Designing an antibody against a bacterial eL8/eL30/eS12/Gadd45 domain protein

The starting design is an antibody Fv that lies across two helices and a nearby loop of its target, a bacterial ribosomal protein eL8/eL30/eS12/Gadd45 domain-containing protein. All structures and binding outcomes here are computed, not measured. Residues are numbered sequentially along each chain.

Target sequence: MSNRTRRRLRLRPTLPSTKRSRVKAKRRAETLRLLGLARRAGAVAPGTDAARRSVRRGEARLVLMAGDASGVQLDKIRKELKKRPIPQAILGDRATLGAAIGKAPLAAVAVTDESFATRLLQDLEHEIEVASDVEGQR

Starting design: VH: EVKLQESGPSLVKPSQTLSLTCSVTGDSLTNRFWSWIRQFPGNRLEYMGFVLIADFIGYNPSLKSRISITRDTSKNQYYLDLNSVTTEDTAVYYCANGNGDYWGQGTTVTVSS VL: DIELTQSPATLSVTPGNSVSISCRASQSLNLNGVRNYLFWYQQKSHESPRLLIKYATELVSGIPSRFSGSGSGTDFTLSINSVETEDLAVYFCQQNLGNLYTFGGGTKLEIK

A model of the two together, with the target as the first chain:
């Protein structure tokens, strides 16, 4: 028998059964679409190696990381970010992050344009607040 | 739960610098936009500027020569300095996070001789 | 700068009736069909502003469902169905598409 509720702390259903769950999913899709616009505008360095180079060169304004990327995959970028601190955030998973910019699954991308980076950060802050509201309330 | 609270003087003389502090509890300053907004007599709201860690700072162009927004992550505070104030800077000053979910109570600052 | 013009400046209503508040932007707030960067706030007397609506249409968690937002591009509406006495407030629209965030001039809602 399945014991998917072992701790009972997994209270949020995975089904989009509420209006607020559907709004959060739509908003995440829109943020990923904005990343796609940034890619088409030449404002994205896709993949871990390109993102690391972009940070080293002082071109990166924001680093986006997939939520399912391993610590080992991300440590390479984190070492660069210790030397040149810039904002970093989680957006989607490797598959959705890659798909948003027309690529195979990616662990990370860098955004190299200040205007796109600022807008993505503002939109991600709204997504973080909504997710925190659901998960952080007890 | 996130709480913000403004502190600083309520009366400042013309030509002086207005300095305010926003103390944040319940959240880290890291990875969020933090902003200052003021409200003039007659209810008009004005965005003064925002700060994020590292190099993302945006100032209202009308204030750019006089404004500084800084922060101290070890104290979980961020600051407003507005130089060379005049009576037209009389307002209620609010701190808020960037997406506007959390606001301080506001602090009234009067600029008068 | 993106200018926001609200109308009317003052609105008086009997509880139970519905109202609409208009916000017009000097430039489109729609970013290439992705989002409308327009937000609505409520401010009651002696209180800080409270966010009601994100991205023109998305109701904030905890805000009563009698509030709704609509519109796209340059024309936006905040609607309050069946106004209640606690809705006495000034309502502001706000945009953050431009490099400078700007607010509308506000609409004062009075309850008869």
């Amino acid at each position: 028998m399945s014991n998917r509720t072992r701790r009972r702390l997994r209270l949020r259903p995975t089904l989009p059964s509420t209006k607020r769950s559907r709004v959060k999913a739509k908003r995440r899709a829109e943020t990923l679409r904005l990343l796609g616009l940034a890619r088409r505008a030449g404002a994205v360095a896709p993949g871990t190696d390109a993102a690391r180079r972009s940070v080293r060169r002082g071109e990166a304004r924001l680093v986006l990381m997939a939520g399912d990327a391993s610590g080992v995959q991300l440590d390479k970028i984190r070492k660069e970010l210790k030397k040149r601190p810039i904002p970093q955030a989680i957006l989607g998973d490797r598959a959705t992050l890659g798909a948003a910019i027309g690529k195979a699954p990616l662990a990370a991308v860098a955004v190299t344009d200040e205007s796109f980076a600022t807008r993505l950060l503002q939109d991600l802050e709204h997504e973080i607040e909504v997710a925190s509201d659901v998960e952080g309330q007890r | 739960e996130v709480k913000l609270q403004e502190s600083g003087p309520s009366l400042v003389k013309p030509s002086q610098t207005l300095s305010l502090t926003c103390s944040v509890t319940g959240d880290s300053l890291t990875n969020r936009f933090w902003s200052w907004i003021r409200q003039f007599p007659g209810n008009r709201l004005e965005y003064m500027g925002f700060v994020l860690i590292a190099d993302f700072i945006g100032y209202n162009p009308s204030l750019k020569s006089r404004i500084s927004i800084t922060r101290d992550t070890s104290k979980n505070q961020y600051y407003l300095d507005l130089n060379s104030v005049t009576t037209e800077d009389t307002a209620v000053y609010y701190c808020a996070n960037g997406n506007g979910d959390y606001w301080g109570q506001g602090t009234t600052v009067t600029v008068s001789s | 700068d993106i200018e926001l013009t609200q109308s009317p400046a003052t609105l008086s209503v009997t509880p139970g009736n519905s109202v609409s508040i208009s916000c017009r932007a000097s430039q489109s707030l729609n970013l290439n069909g992705v989002r409308n960067y327009l937000f609505w706030y409520q401010q009651k007397s002696h209180e800080s502003p409270r966010l009601l609506i994100k991205y023109a249409t998305e109701l904030v968690s905890g805000i009563p469902s009698r509030f709704s937002g609509s519109g796209s591009g340059t024309d936006f509406t905040l609607s309050i169905n069946s106004v209640e006495t606690e809705d006495l407030a000034v309502y502001f629209c706000q945009q953050n598409l431009g490099n400078l965030y700007t607010f509308g001039g506000g609409t004062k809602l009075e309850i008869k």

Heavy-chain Phe33 and Phe56 rest on the target helix bearing Ala117 and Leu121, while heavy-chain Arg32 pairs with Glu125 farther along it. The light chain reaches the other helix, and its Arg35 links the two through target Glu30 and Asp123. Each round makes swaps in the reference, the best design so far.

Round one combines heavy-chain F33A and G98L with light-chain Y101L, and predicted affinity falls sharply. Heavy-chain Phe33 covered target Thr118, Leu121 and Gln122, whereas alanine only grazes Glu125. Light-chain Leu101 lacks the hydroxyl that bonded to target Gln122, heavy-chain Leu98 adds only glancing contact, and the pose shifts. Losing the two aromatic side chains is the likely cost.

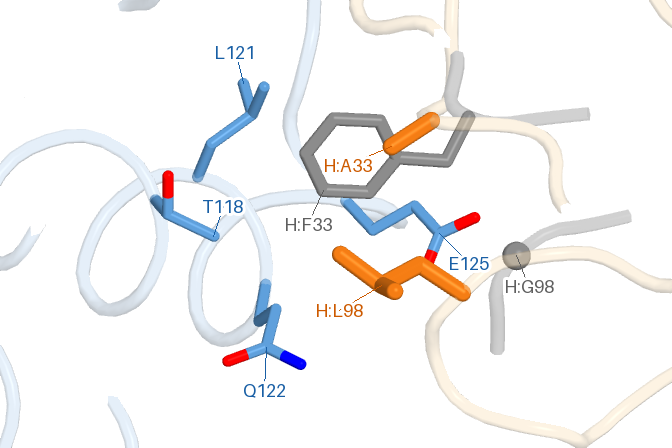
Heavy-chain F33A and G98L near target Thr118, Leu121, Gln122 and Glu125, with old side chains gray, new ones orange and target residues blue. The close-ups each come from a single predicted structure, whose polar contacts are dashed; a bond that most other predictions lack is treated as absent in the text.

With heavy-chain N31R and I53T and light-chain V34I in round two, the modelled interaction gets stronger. Light-chain Val34 sat against target Glu30 and Arg33. Isoleucine, one carbon larger, also reaches Leu37, a plausible hydrophobic gain. The heavy-chain swaps make little contact, but the pose shifts and heavy-chain Phe56 picks up target Glu114, so no single swap can take the credit. This design becomes the reference.

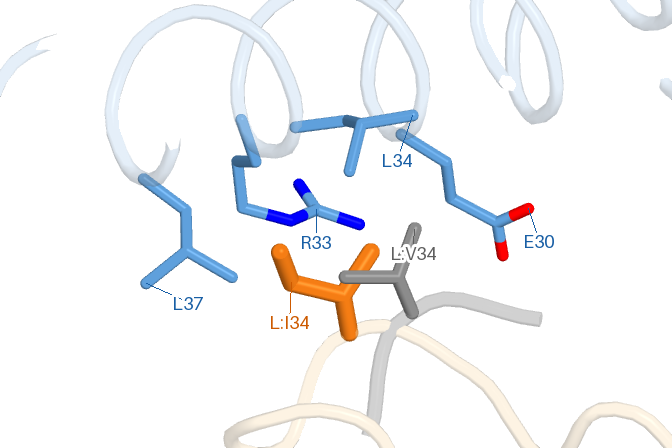
Light-chain V34I beside target Glu30, Arg33, Leu34 and Leu37.

Round three tries heavy-chain F33I with light-chain N32G and N96D. Predicted affinity falls steeply, and the model finds no reliable pose, so there are no new contacts to inspect. Isoleucine is hydrophobic but may not replace the flat ring over target Leu121, and glycine removes the light-chain side chain that leaned on target Leu37.

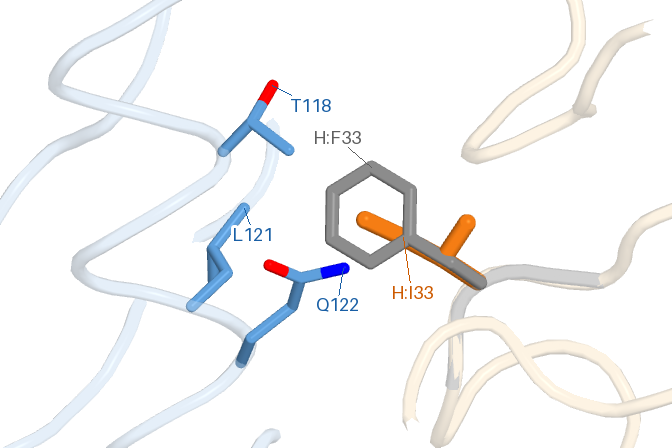
Heavy-chain F33I overlaid on the earlier design's pose, with target Thr118, Leu121 and Gln122.

Heavy-chain L52R joins light-chain I34L and K54Y in round four, and the modelled interaction gets much weaker, leaving the placement uncertain. Heavy-chain Leu52 lay against target Pro87, a nonpolar partner that offers little to arginine. Light-chain Leu34 branches differently from isoleucine and may fit less well. Moving light-chain Lys54's charge away from target Arg27 sounds helpful, but any benefit is hidden.

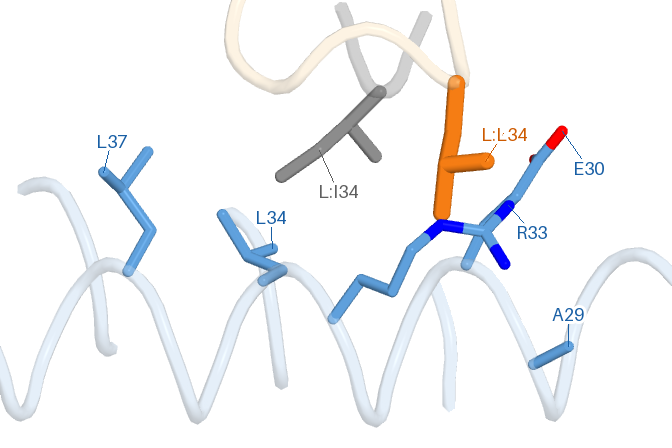
Light-chain I34L overlaid on the earlier design's pose, with target Ala29, Glu30, Arg33, Leu34 and Leu37.

In round five, heavy-chain D101E with light-chain I34P and L97I makes predicted affinity fall. Light-chain Pro34 keeps target Glu30 and Arg33 but misses Leu37, as does light-chain Leu31 now. Light-chain Ile97 preserves the backbone hydrogen bond to target Arg119. Heavy-chain Glu101 merely brushes target His126, while heavy-chain Asn99 loses its bonds to Gln122 and Glu125. These losses seem to outweigh a hydrogen bond gained between light-chain Tyr37 and target Asp123.

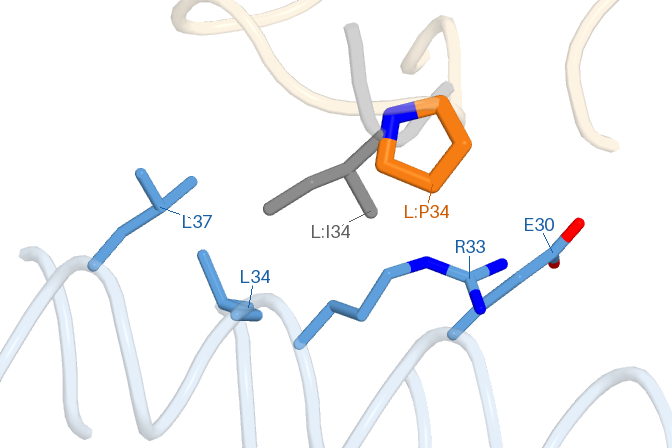
Light-chain I34P beside target Glu30, Arg33, Leu34 and Leu37.

Round six brings heavy-chain F56W and light-chain R35Y and E58K. The modelled interaction gets far weaker, with no dependable pose. Tyrosine cannot form light-chain Arg35's salt bridges to target Glu30 and Asp123, and light-chain Lys58 would face target Arg27 with a like charge where glutamate attracted it. Tryptophan may also crowd heavy-chain Phe56's seat between target Pro87 and Leu121.

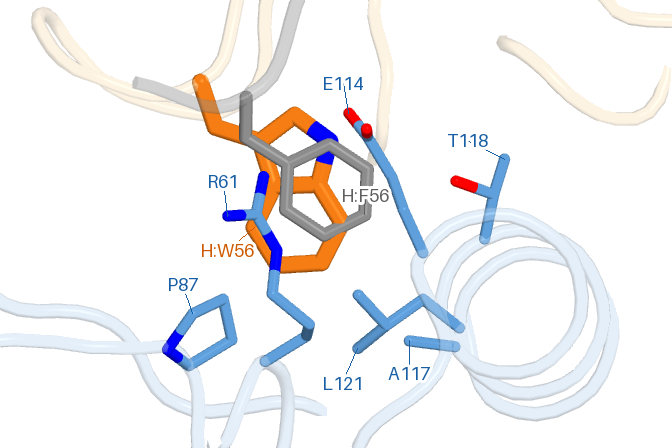
Heavy-chain F56W among target Arg61, Pro87, Glu114, Ala117, Thr118 and Leu121.

For heavy-chain L52D with light-chain Y55L and N96F, in round seven, predicted affinity falls a long way and no clear pose emerges. Aspartate would put a charge against target Pro87, and leucine cannot make light-chain Tyr55's hydrogen bond to target Asp123. Light-chain Asn96 had little contact, so its part is unclear.

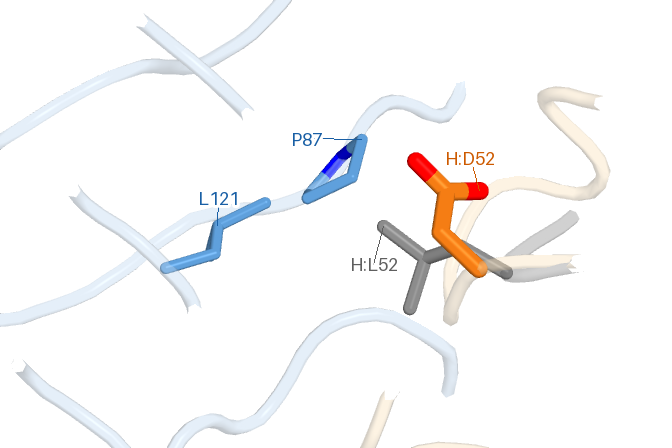
Heavy-chain L52D overlaid on the earlier design's pose, with target Pro87 and Leu121.

Round eight pairs heavy-chain F33T with light-chain L31I and N32T, and the modelled interaction is much weaker, without a settled pose. Small, polar threonine probably leaves target Leu121 poorly covered. Both replaced light-chain residues touched target Leu37, and side chains that branch next to the backbone could distort their loop.

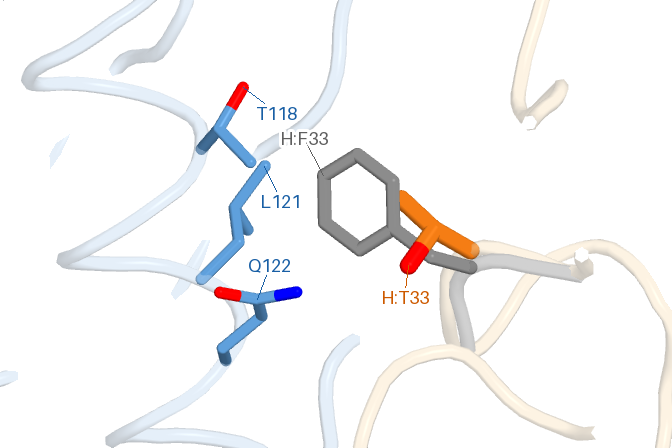
Heavy-chain F33T overlaid on the earlier design's pose, with target Thr118, Leu121 and Gln122.

Round nine tests heavy-chain L29I and G98L with light-chain N99K, and predicted affinity rises. Neither new heavy-chain residue holds a lasting contact, and the lysine only skims target Ser115. The gains lie elsewhere: heavy-chain Phe33 and Asn99 now press against target Glu125, Phe33 adds a backbone hydrogen bond to it, and heavy-chain Asp101 no longer sits close to that like charge. The swaps may act indirectly by adjusting the loops. Their success also suggests that G98L was not the main problem in round one. All three enter the reference.

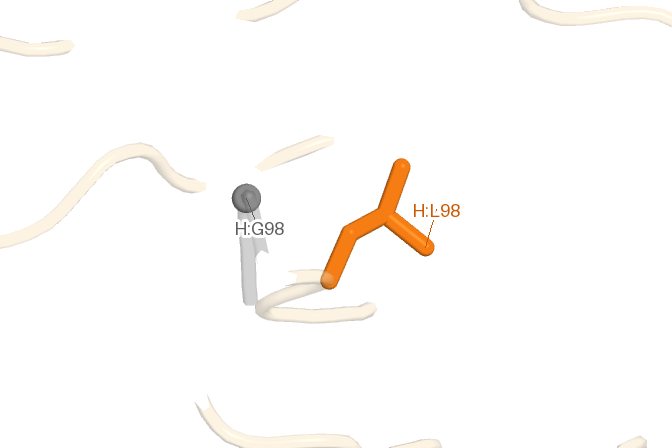
Heavy-chain G98L with the old binder overlaid on the new pose, and no target residue near enough to draw.

Heavy-chain R32V and L52E come with light-chain I34Y in round ten. Predicted affinity falls heavily, and the binder cannot be placed with confidence. Valine gives up the salt bridge to target Glu125, and glutamate brings charge to target Pro87. Tyrosine may be too bulky where light-chain Ile34 nestled among target Glu30, Arg33, Leu34 and Leu37.

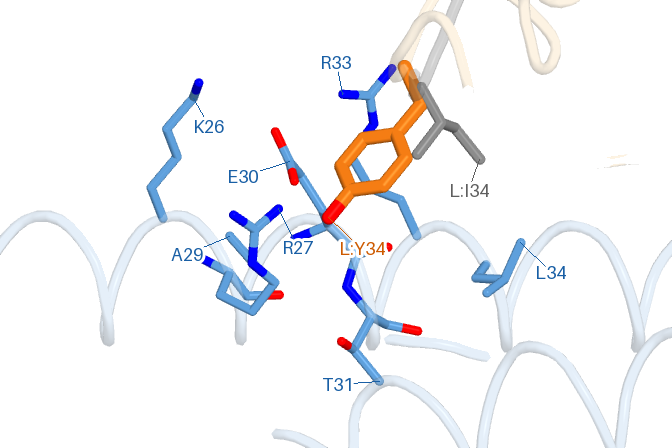
Light-chain I34Y overlaid on the earlier design's pose, with target Lys26, Arg27, Ala29, Glu30, Thr31, Arg33 and Leu34.

In round eleven, heavy-chain F33K and light-chain L31A and K54R leave the modelled interaction far weaker and the pose unresolved. Lysine might reach target Glu125, but it lacks the ring's broad face. Alanine would shed light-chain Leu31's packing on target Leu37 and Arg119, and arginine keeps a positive charge near target Arg27.

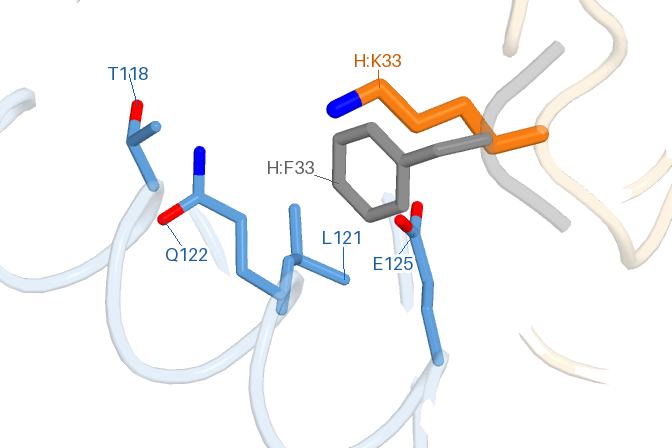
Heavy-chain F33K beside target Thr118, Leu121, Gln122 and Glu125.

Round twelve makes heavy-chain F33Y and L52M and light-chain L97H. Predicted affinity falls sharply, with no trustworthy pose. The heavy-chain swaps are mild, though tyrosine's hydroxyl may lack room and methionine may settle less well on target Pro87. Light-chain Leu97 bonded to target Arg119 through its backbone, which histidine shares, so the old contacts do not readily explain the drop.

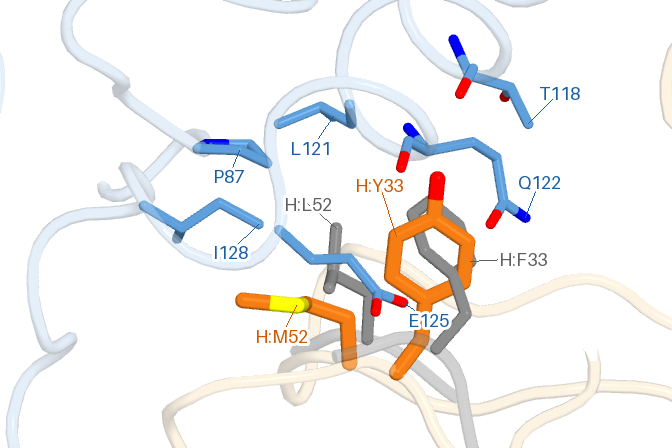
Heavy-chain F33Y and L52M overlaid on the earlier design's pose, with target Pro87, Thr118, Leu121, Gln122, Glu125 and Ile128.

When round thirteen combines heavy-chain F33T with light-chain Y37W and Y101T, the modelled interaction gets much weaker and the pose is uncertain. Besides the loss of the heavy-chain ring, light-chain Thr101 is probably too short to bond to target Gln122, and tryptophan may disturb light-chain Tyr37's packing on target Arg119.

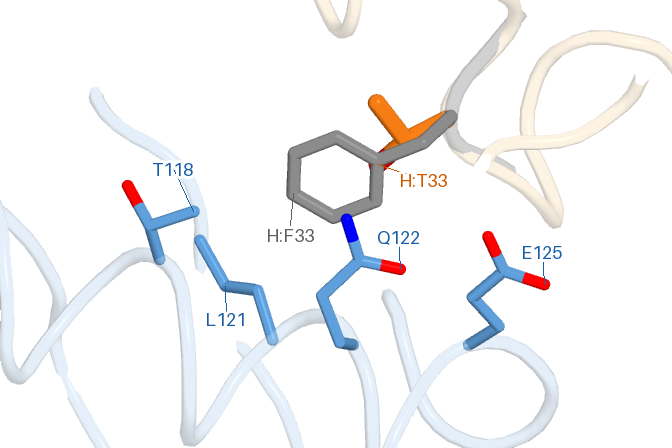
Heavy-chain F33T overlaid on the earlier design's pose, with target Thr118, Leu121, Gln122 and Glu125.

Round fourteen joins heavy-chain F33Y to light-chain R35D and K54N, and predicted affinity falls steeply, again without a reliable pose. Aspartate would turn attraction to target Glu30 and Asp123 into repulsion. That could swamp any relief from removing the lysine near target Arg27, and it obscures the tyrosine's own effect.

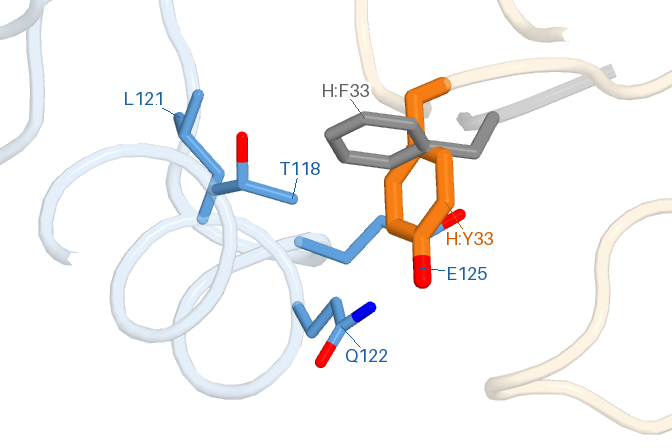
Heavy-chain F33Y beside target Thr118, Leu121, Gln122 and Glu125.

The best design is the one from round nine, carrying heavy-chain L29I, N31R, I53T and G98L and light-chain V34I and N99K. Its predicted affinity is far above the starting design's, and its modelled interface is confident.

Final design: VH: EVKLQESGPSLVKPSQTLSLTCSVTGDSITRRFWSWIRQFPGNRLEYMGFVLTADFIGYNPSLKSRISITRDTSKNQYYLDLNSVTTEDTAVYYCANLNGDYWGQGTTVTVSS VL: DIELTQSPATLSVTPGNSVSISCRASQSLNLNGIRNYLFWYQQKSHESPRLLIKYATELVSGIPSRFSGSGSGTDFTLSINSVETEDLAVYFCQQNLGKLYTFGGGTKLEIK

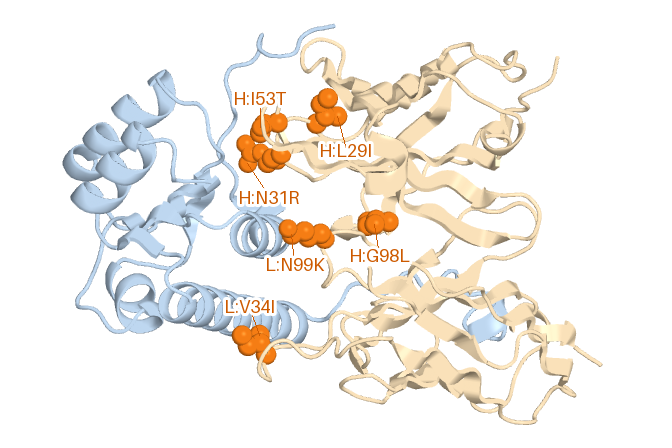
The whole final complex, with the target pale blue, the binder pale orange and side chains that differ from the start as orange spheres.

Because swaps always came in groups, the lessons for single positions are inferences. The predictions favor nonpolar cover for target Leu121 and Pro87, supplied by heavy-chain Phe33, Phe56 and Leu52, and aliphatic side chains against target Leu37, supplied by light-chain Leu31 and Ile34. They also favor matched charges: heavy-chain Arg32 for target Glu125, light-chain Arg35 for Glu30 and Asp123, and light-chain Glu58 for Arg27. Hydrogen bonds from heavy-chain Asn97 and Asn99 and light-chain Tyr101 secure target Gln122 and Glu125.

The changes to avoid, by these predictions, are replacing heavy-chain Phe33, charging heavy-chain position 52, reshaping light-chain Ile34 and breaking the salt bridges. The improved designs keep those anchors, with one small extension toward target Leu37 and the remaining swaps at positions that have little direct contact.